# Designing a nanobody against 5-carboxymethyl-2-hydroxymuconate isomerase

The target, 5-carboxymethyl-2-hydroxymuconate isomerase from Bacteroidota: MPHLIVECSENILNKKSPDNLIKEIYNTVTAIDSFENNVMVRIIPYKHYTTLGTKDDFIYIFANILEGRTLENKKIFSKNVVTLLKNMFPDVPKISINIREFEKATFVNNSMI

The starting binder, a nanobody: QVQLVESGGGLVQAGGSLRLSCAASGRTFSDFTMGWFRQAPGKERDIVAAILVRYGITYYADSVKGRFTISRDNAKNTVYLQMNSLKPEDTAVYYCNAASISADTFKRYESWGQGTQVTVSS

The site spans two helical stretches of the target. One presents Lys23, Glu24, Tyr26, Asn27 and Thr28, and the other Asn80, Thr83, Leu84, Asn87 and Met88. The binder's CDR1 and CDR3 loops meet the first, while CDR2 reaches across both. Residues are numbered sequentially along each chain, without an antibody scheme.

Every structure and outcome here is a model's prediction, and none comes from an experiment. Each variant is made from the incumbent, the best design so far, and compared with it.

## Ile57 to Val, Tyr59 to Phe

Q: Tell me, what do valine in place of Ile57 and phenylalanine in place of Tyr59 do to affinity?

A: They lower predicted affinity sharply, and the starting design stays. In CDR2, Ile57 rests against target Asn80, Thr83 and Leu84, and Tyr59 against target Ala31 and Ile32. The variant gives up only a methylene group and a hydroxyl, yet it cannot be placed reliably on the target. Either loss could be responsible.

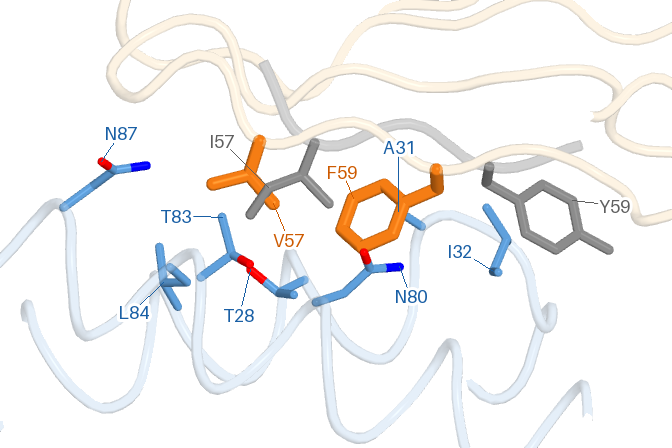
Valine in place of Ile57 and phenylalanine in place of Tyr59 near target Ala31, Ile32, Asn80 and Leu84, with old side chains gray, new ones orange and target residues blue. Each close-up shows one of several predicted models, with close polar atoms joined by dashes; some don't hold up in repeat predictions, and the text doesn't count them.

## Tyr55 to Val, Thr58 to Asn

Q: What is the net effect of valine in place of Tyr55 and asparagine in place of Thr58?

A: A large loss in predicted binding, so neither is kept. Binder Tyr55 hydrogen-bonds to target Glu24 and lies against Leu84, Asn87 and Met88, whereas binder Thr58 only grazes target Asn80. No dependable complex emerges. Valine is probably too small to cover the ring's patch, although the asparagine may share the blame.

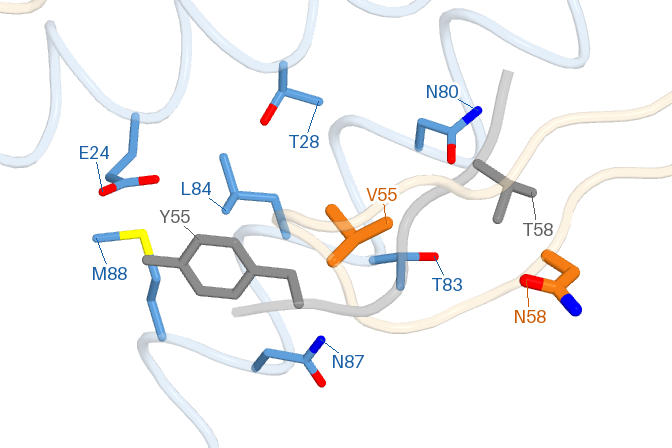
Valine in place of Tyr55 and asparagine in place of Thr58, with target Glu24, Asn80, Leu84 and Met88.

## Tyr59 to Thr, Asp104 to Gly

Q: Excuse the basic question, but what do threonine in place of Tyr59 and glycine in place of Asp104 do to affinity?

A: They raise predicted affinity, and this variant becomes the incumbent. Position 59 trades packing against target Ala31 and Ile32 for a hydrogen bond to target Asn80. Binder Asp104 has no steady partner, and the glycine just brushes target Asp19, so removing a negative charge there may help.

Elsewhere, binder Asp31 gains a salt bridge to target Lys23 and binder Thr33 settles against target Ala31 and Phe35, while some other contacts with target Lys23 and Asn27 go. Neither substitution can take sole credit.

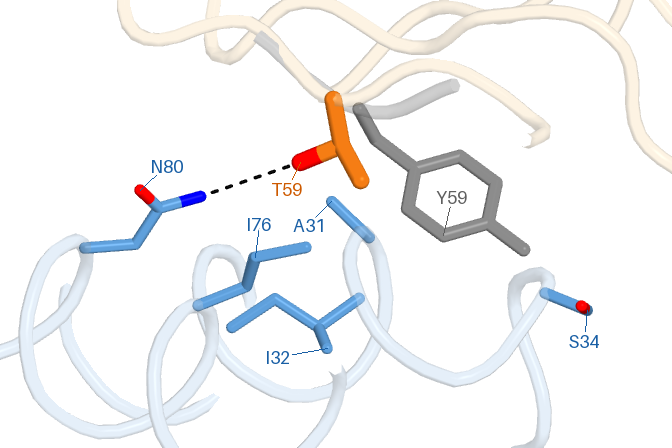
Threonine in place of Tyr59, with target Ala31, Ile32 and Asn80.

## Ile101 to Leu

Q: Would leucine in place of Ile101 be a step backward?

A: No, the prediction is more like standing still, and the incumbent stays. Both isomers lie against target Lys23 and Tyr26, though binder Ser100 loses its hydrogen bond to target Asn27. This CDR3 position seems to accept more than one hydrophobic shape.

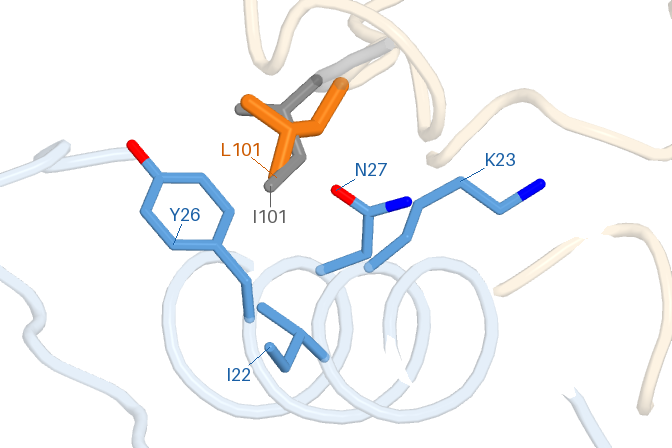
Leucine in place of Ile101, with target Lys23, Tyr26 and Asn27.

## Ser102 to Glu

Q: Tell me what glutamate in place of Ser102 does to affinity.

A: It raises computed affinity and is carried forward. Neither side chain touches the target steadily, so the contacts do not explain the gain.

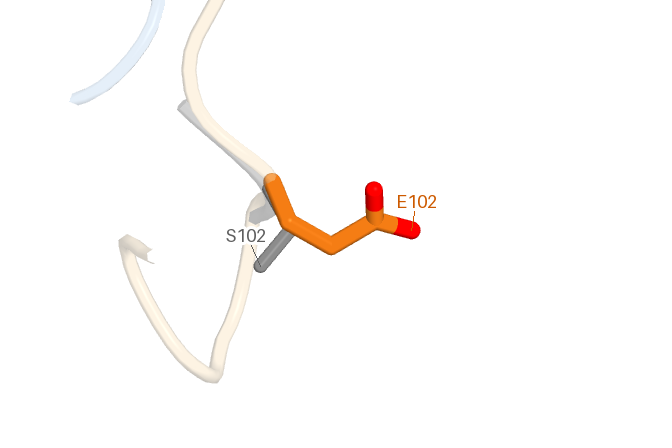
Glutamate in place of Ser102, with no target residue close enough to draw.

## Thr33 to Asn, Gly35 to Pro, Tyr55 to Phe

Q: What is the net effect of asparagine in place of Thr33, proline in place of Gly35 and phenylalanine in place of Tyr55?

A: A net loss in modelled binding, and the incumbent holds. Binder Asn33 keeps threonine's hydrogen bond to the backbone of target Asn27 but loses target Phe35. The proline meets target Ala31, and binder Phe55 parts from target Glu24. The whole nanobody shifts, gaining framework contacts with target Ile32, Asp33 and Asn73 but losing the salt bridge to target Lys23. That repositioning may matter more than any one side chain.

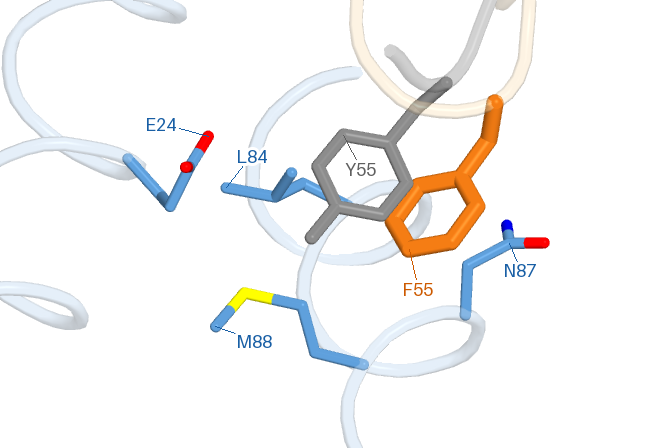
Phenylalanine in place of Tyr55, with target Glu24, Leu84, Asn87 and Met88.

## Phe106 to Leu

Q: A basic question: what does leucine in place of Phe106 do to affinity?

A: It reduces predicted affinity greatly, so Phe106 stays. Leucine still reaches target Asp19 and Ile22, but the backbone of binder Ile101 loses a hydrogen bond to target Asn27. Perhaps the larger, flat ring braces CDR3 in a way leucine cannot. Touching the same neighbours does not make two side chains equivalent.

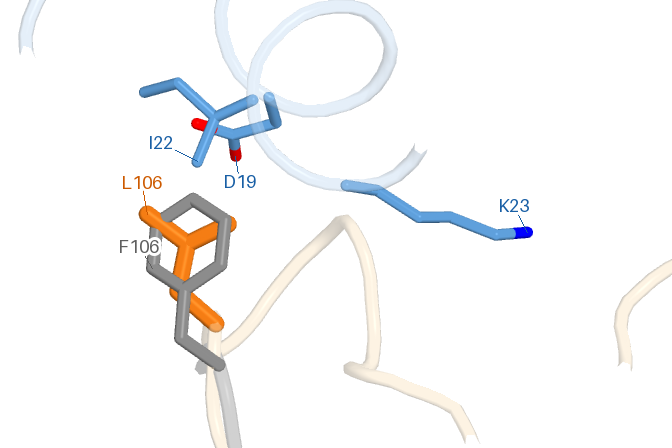
Leucine in place of Phe106, with target Asp19, Ile22 and Lys23.

## Leu52 to Lys

Q: Would lysine in place of Leu52 be a step backward?

A: Yes, predicted binding worsens severely, and the lysine is dropped. Binder Leu52 sits against target Asn27 and Thr28, and the variant finds no convincing position on the target. A likely reason is the cost of burying a charge where a hydrocarbon side chain fits.

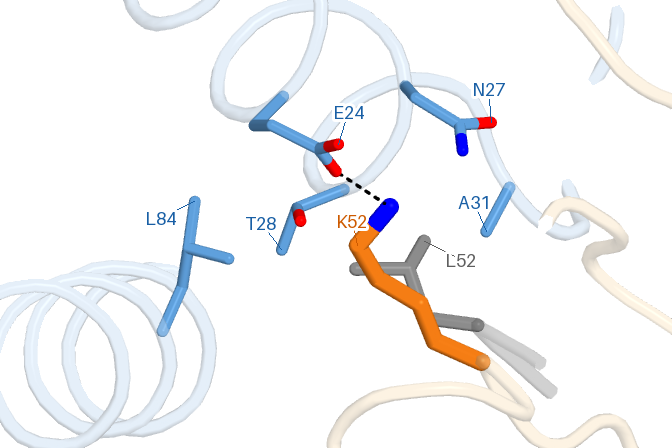
Lysine in place of Leu52, with target Glu24, Asn27 and Thr28.

## Asp31 to Asn, Arg54 to Ser

Q: Tell me what asparagine in place of Asp31 and serine in place of Arg54 do to affinity.

A: They lower computed affinity steeply, and both are discarded. In the incumbent, Asp31 forms a salt bridge with target Lys23, and Arg54 forms one with target Glu24 despite lying near that same positive lysine. With both binder charges gone, the bound arrangement is uncertain. The two bridges together appear to outweigh any relief from repulsion.

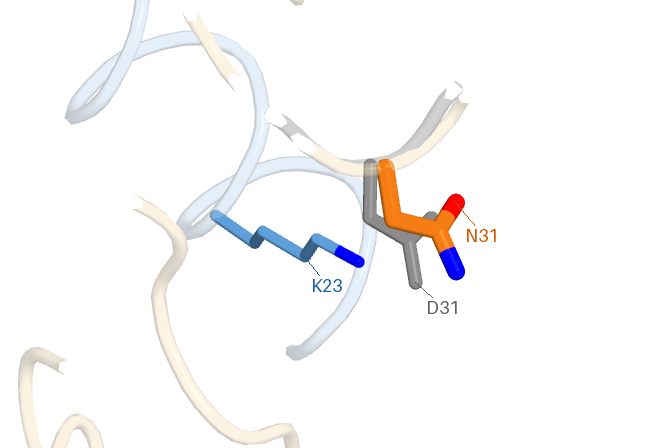
Asparagine in place of Asp31 beside target Lys23, with the variant laid onto the earlier design's pose.

## Leu52 to Ile, Phe106 to Leu

Q: What is the net effect of isoleucine in place of Leu52 and leucine in place of Phe106?

A: A heavy loss in predicted binding, leaving the incumbent unchanged. Position 52 keeps target Thr28 but loses Asn27, and position 106 keeps target Asp19 but loses Ile22. Hydrogen bonds to target Asn27 and Asn80 also disappear. Since binder Leu106 is very costly by itself, we learn little about the isoleucine.

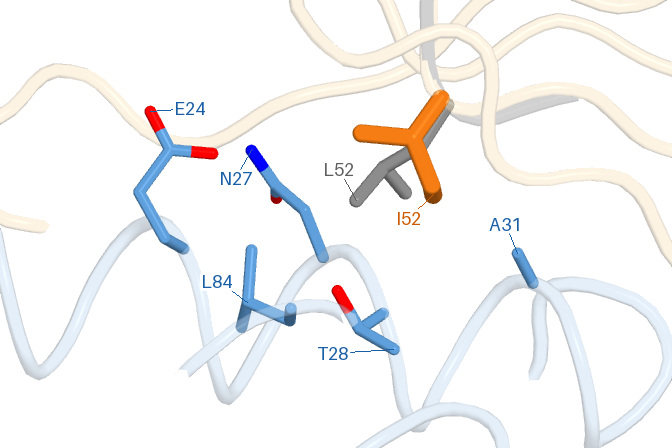
Isoleucine in place of Leu52, with target Asn27 and Thr28.

## Leu52 to Pro, Arg108 to Lys

Q: Forgive a simple question: what do proline in place of Leu52 and lysine in place of Arg108 do to affinity?

A: They reduce expected affinity drastically, and neither is kept. Binder Arg108 hydrogen-bonds to the backbone of target Phe35 and leans on target Asn37, both in a loop. Lysine keeps the charge but lacks arginine's broad hydrogen-bonding tip, while proline may distort CDR2 beside target Asn27 and Thr28. With no trustworthy structure for this complex, both explanations remain guesses.

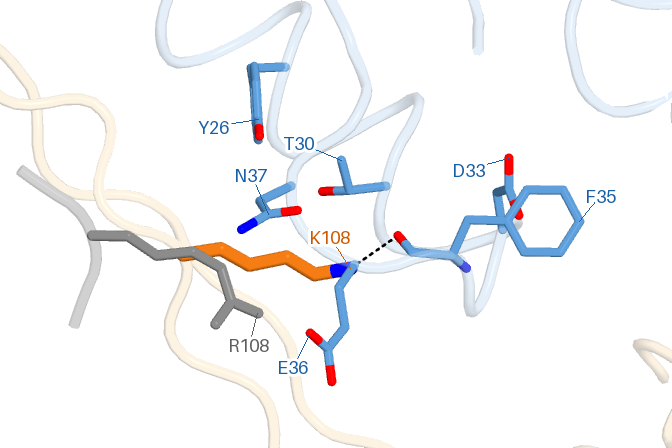
Lysine in place of Arg108, with target Tyr26, Phe35 and Asn37.

## Asp31 to Glu, Tyr55 to Phe, Ser100 to Phe

Q: Would glutamate in place of Asp31, with phenylalanine in place of both Tyr55 and Ser100, be a step backward?

A: Yes, modelled binding is far worse, and the incumbent remains. Binder Glu31 loses the salt bridge to target Lys23 despite keeping the charge, and binder Phe100 loses serine's hydrogen bond to target Asn27. Position 55 retains its neighbours, so suspicion falls on the lost polar contacts, though neither is tested alone.

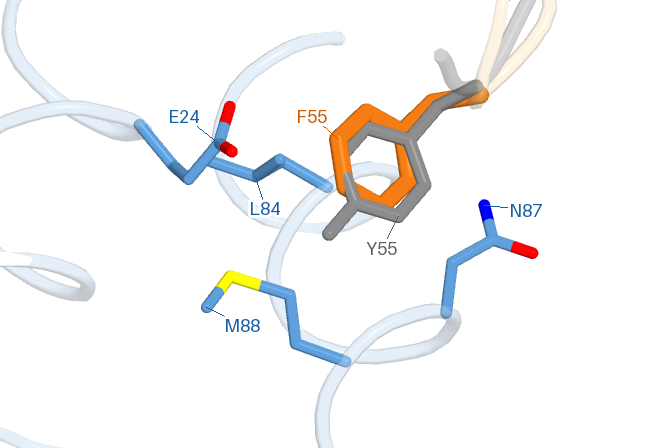
Phenylalanine in place of Tyr55, with target Glu24, Leu84, Asn87 and Met88.

## Tyr55 to Thr, Phe106 to Leu

Q: Tell me what threonine in place of Tyr55 and leucine in place of Phe106 do to affinity.

A: They lower predicted affinity greatly, so both rings stay. One covers target Glu24, Leu84, Asn87 and Met88, and the other target Asp19 and Ile22. Without them, no binding mode is predicted with confidence. The leucine is already harmful alone, so threonine's share is unknown.

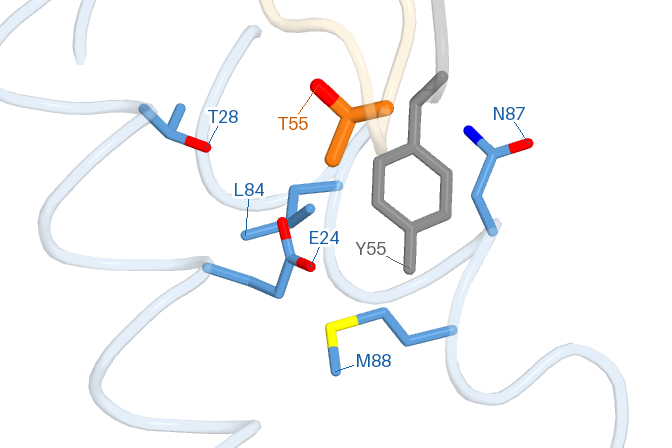
Threonine in place of Tyr55 near target Glu24, Leu84 and Met88, with the variant laid onto the earlier design's pose.

## Ala99 to Met, Ile101 to Met, Ala103 to Val

Q: What is the net effect of methionine in place of both Ala99 and Ile101, with valine in place of Ala103?

A: A net gain in predicted binding, giving a new incumbent. Binder Met99 keeps target Phe35 and adds Asn27. Binder Met101 still lies against target Lys23 and Tyr26, and binder Val103 extends from target Asp19 to Asn20 and Lys23. Binder Arg108 also picks up target Tyr26.

Hydrogen bonds from binder positions 33, 100 and 101 to target Asn27 are lost. Fuller hydrophobic packing plausibly more than compensates, but the credit belongs to the set.

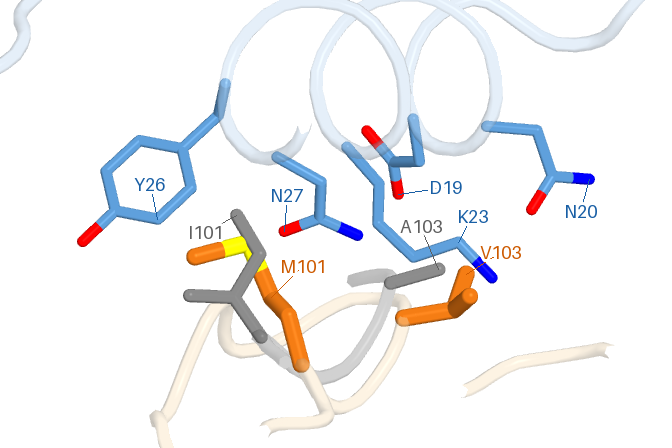
Methionine in place of Ile101 and valine in place of Ala103, with target Asp19, Asn20, Lys23 and Tyr26.

## Tyr55 to Trp, Gly104 to Ser

Q: Another basic question: what do tryptophan in place of Tyr55 and serine in place of Gly104 do to affinity?

A: They raise computed affinity, and both join the incumbent. Tryptophan keeps the packing against target Glu24, Leu84, Asn87 and Met88 and adds a hydrogen bond to that glutamate. Serine gives up glycine's faint touch on target Asp19. A broad ring bearing a hydrogen-bond donor seems the likelier contributor, though it is not isolated.

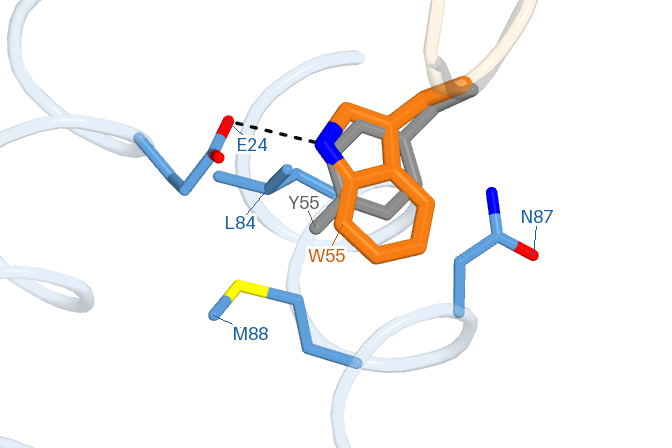
Tryptophan in place of Tyr55, with target Glu24, Leu84, Asn87 and Met88.

## Met101 to Asp

Q: Would aspartate in place of Met101 be a step backward?

A: Yes, predicted binding worsens greatly, and Met101 stays. Methionine lies along target Lys23 and Tyr26, while the aspartate variant cannot be positioned reliably. A nearby lysine might suggest a salt bridge, but this spot probably offers the lysine's hydrocarbon stem and the tyrosine's ring, poor company for a short, charged side chain.

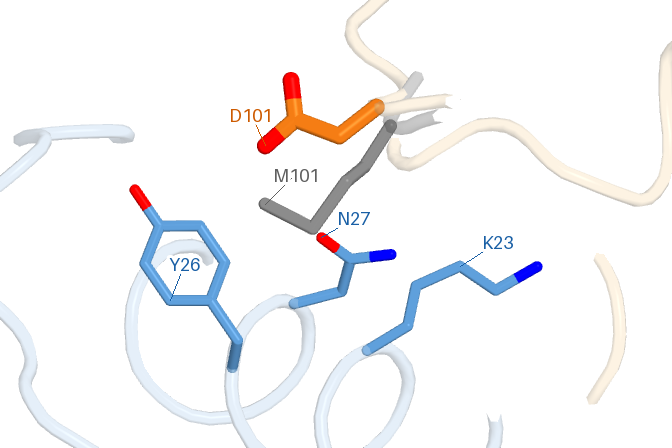
Aspartate in place of Met101 near target Lys23 and Tyr26, with the variant laid onto the earlier design's pose.

## Val103 to Ala, Arg108 to Pro

Q: Tell me what alanine in place of Val103 and proline in place of Arg108 do to affinity.

A: They lower modelled affinity sharply, and neither is adopted. Alanine still meets target Asp19 and Lys23. Proline, however, only skims target Asn37, losing arginine's contact with target Tyr26 and its hydrogen bond to the backbone of target Phe35. The missing arginine is the more probable cause.

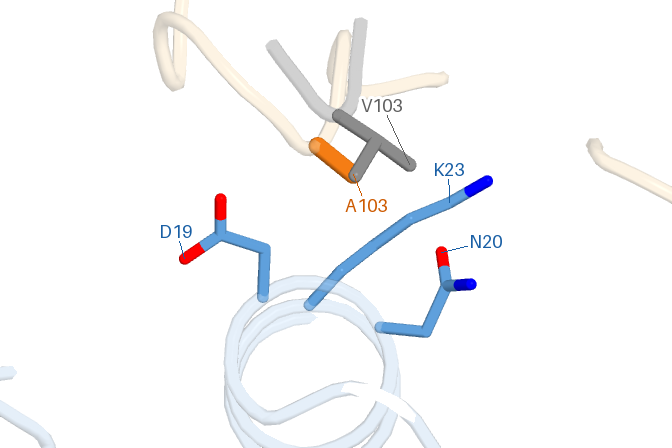
Alanine in place of Val103, with target Asp19, Asn20 and Lys23.

## Met101 to Thr, Glu110 to Tyr

Q: What is the net effect of threonine in place of Met101 and tyrosine in place of Glu110?

A: A net loss in predicted binding, so the incumbent stands. Threonine keeps target Lys23 and hydrogen-bonds to Asn27, but no longer reaches target Tyr26. Position 110 loses its slight touch on target Phe35, from which binder Thr33 and Ile47 also withdraw. The new contacts apparently do not repay the packing lost on these two aromatic residues.

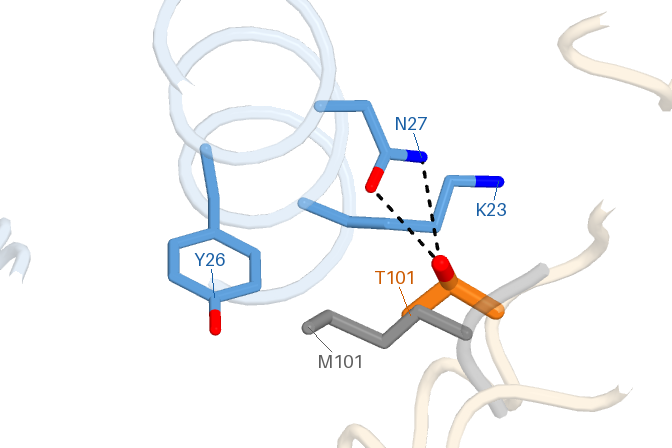
Threonine in place of Met101, with target Lys23, Tyr26 and Asn27.

## The resulting design

The best design overall: QVQLVESGGGLVQAGGSLRLSCAASGRTFSDFTMGWFRQAPGKERDIVAAILVRWGITTYADSVKGRFTISRDNAKNTVYLQMNSLKPEDTAVYYCNAMSMEVSTFKRYESWGQGTQVTVSS

It differs from the start by Trp55, Thr59, Met99, Met101, Glu102, Val103 and Ser104. Its predicted binding is far better, and its interface is modelled with confidence.

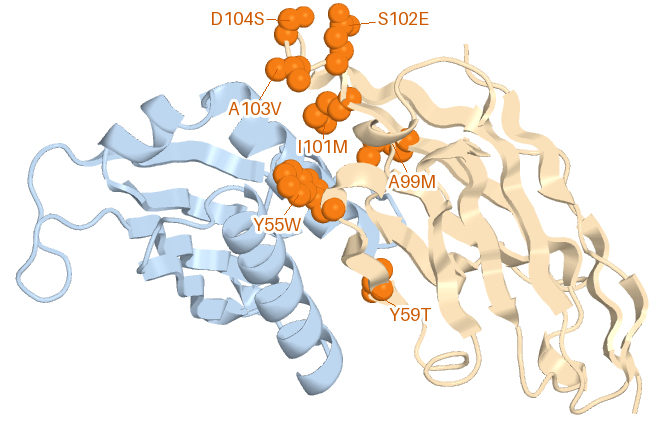
The whole final complex, with the target pale blue, the binder pale orange and side chains that differ from the start as orange spheres.

## What this target wants from a binder

In CDR2, the predictions favor a large aromatic with a hydrogen-bond donor at 55, facing target Glu24, Leu84 and Met88, flanked by the binder's hydrophobic Leu52 and Ile57. In CDR3, they favor nonpolar side chains at 99, 101 and 103, against target Phe35, Tyr26 and Lys23. They also favor phenylalanine at 106 beside target Ile22, and arginine at 108 reaching the target's loop, where binder framework residues Phe37 and Ile47 also pack. Glutamate at binder position 102 helps without an evident contact.

The clearest things to avoid, each tested alone, are lysine at 52, aspartate at 101 and leucine at 106. Less directly, because these come in combinations, the predictions discourage small side chains at 55, replacing binder Arg108, and removing the charges of binder Asp31 and Arg54 together.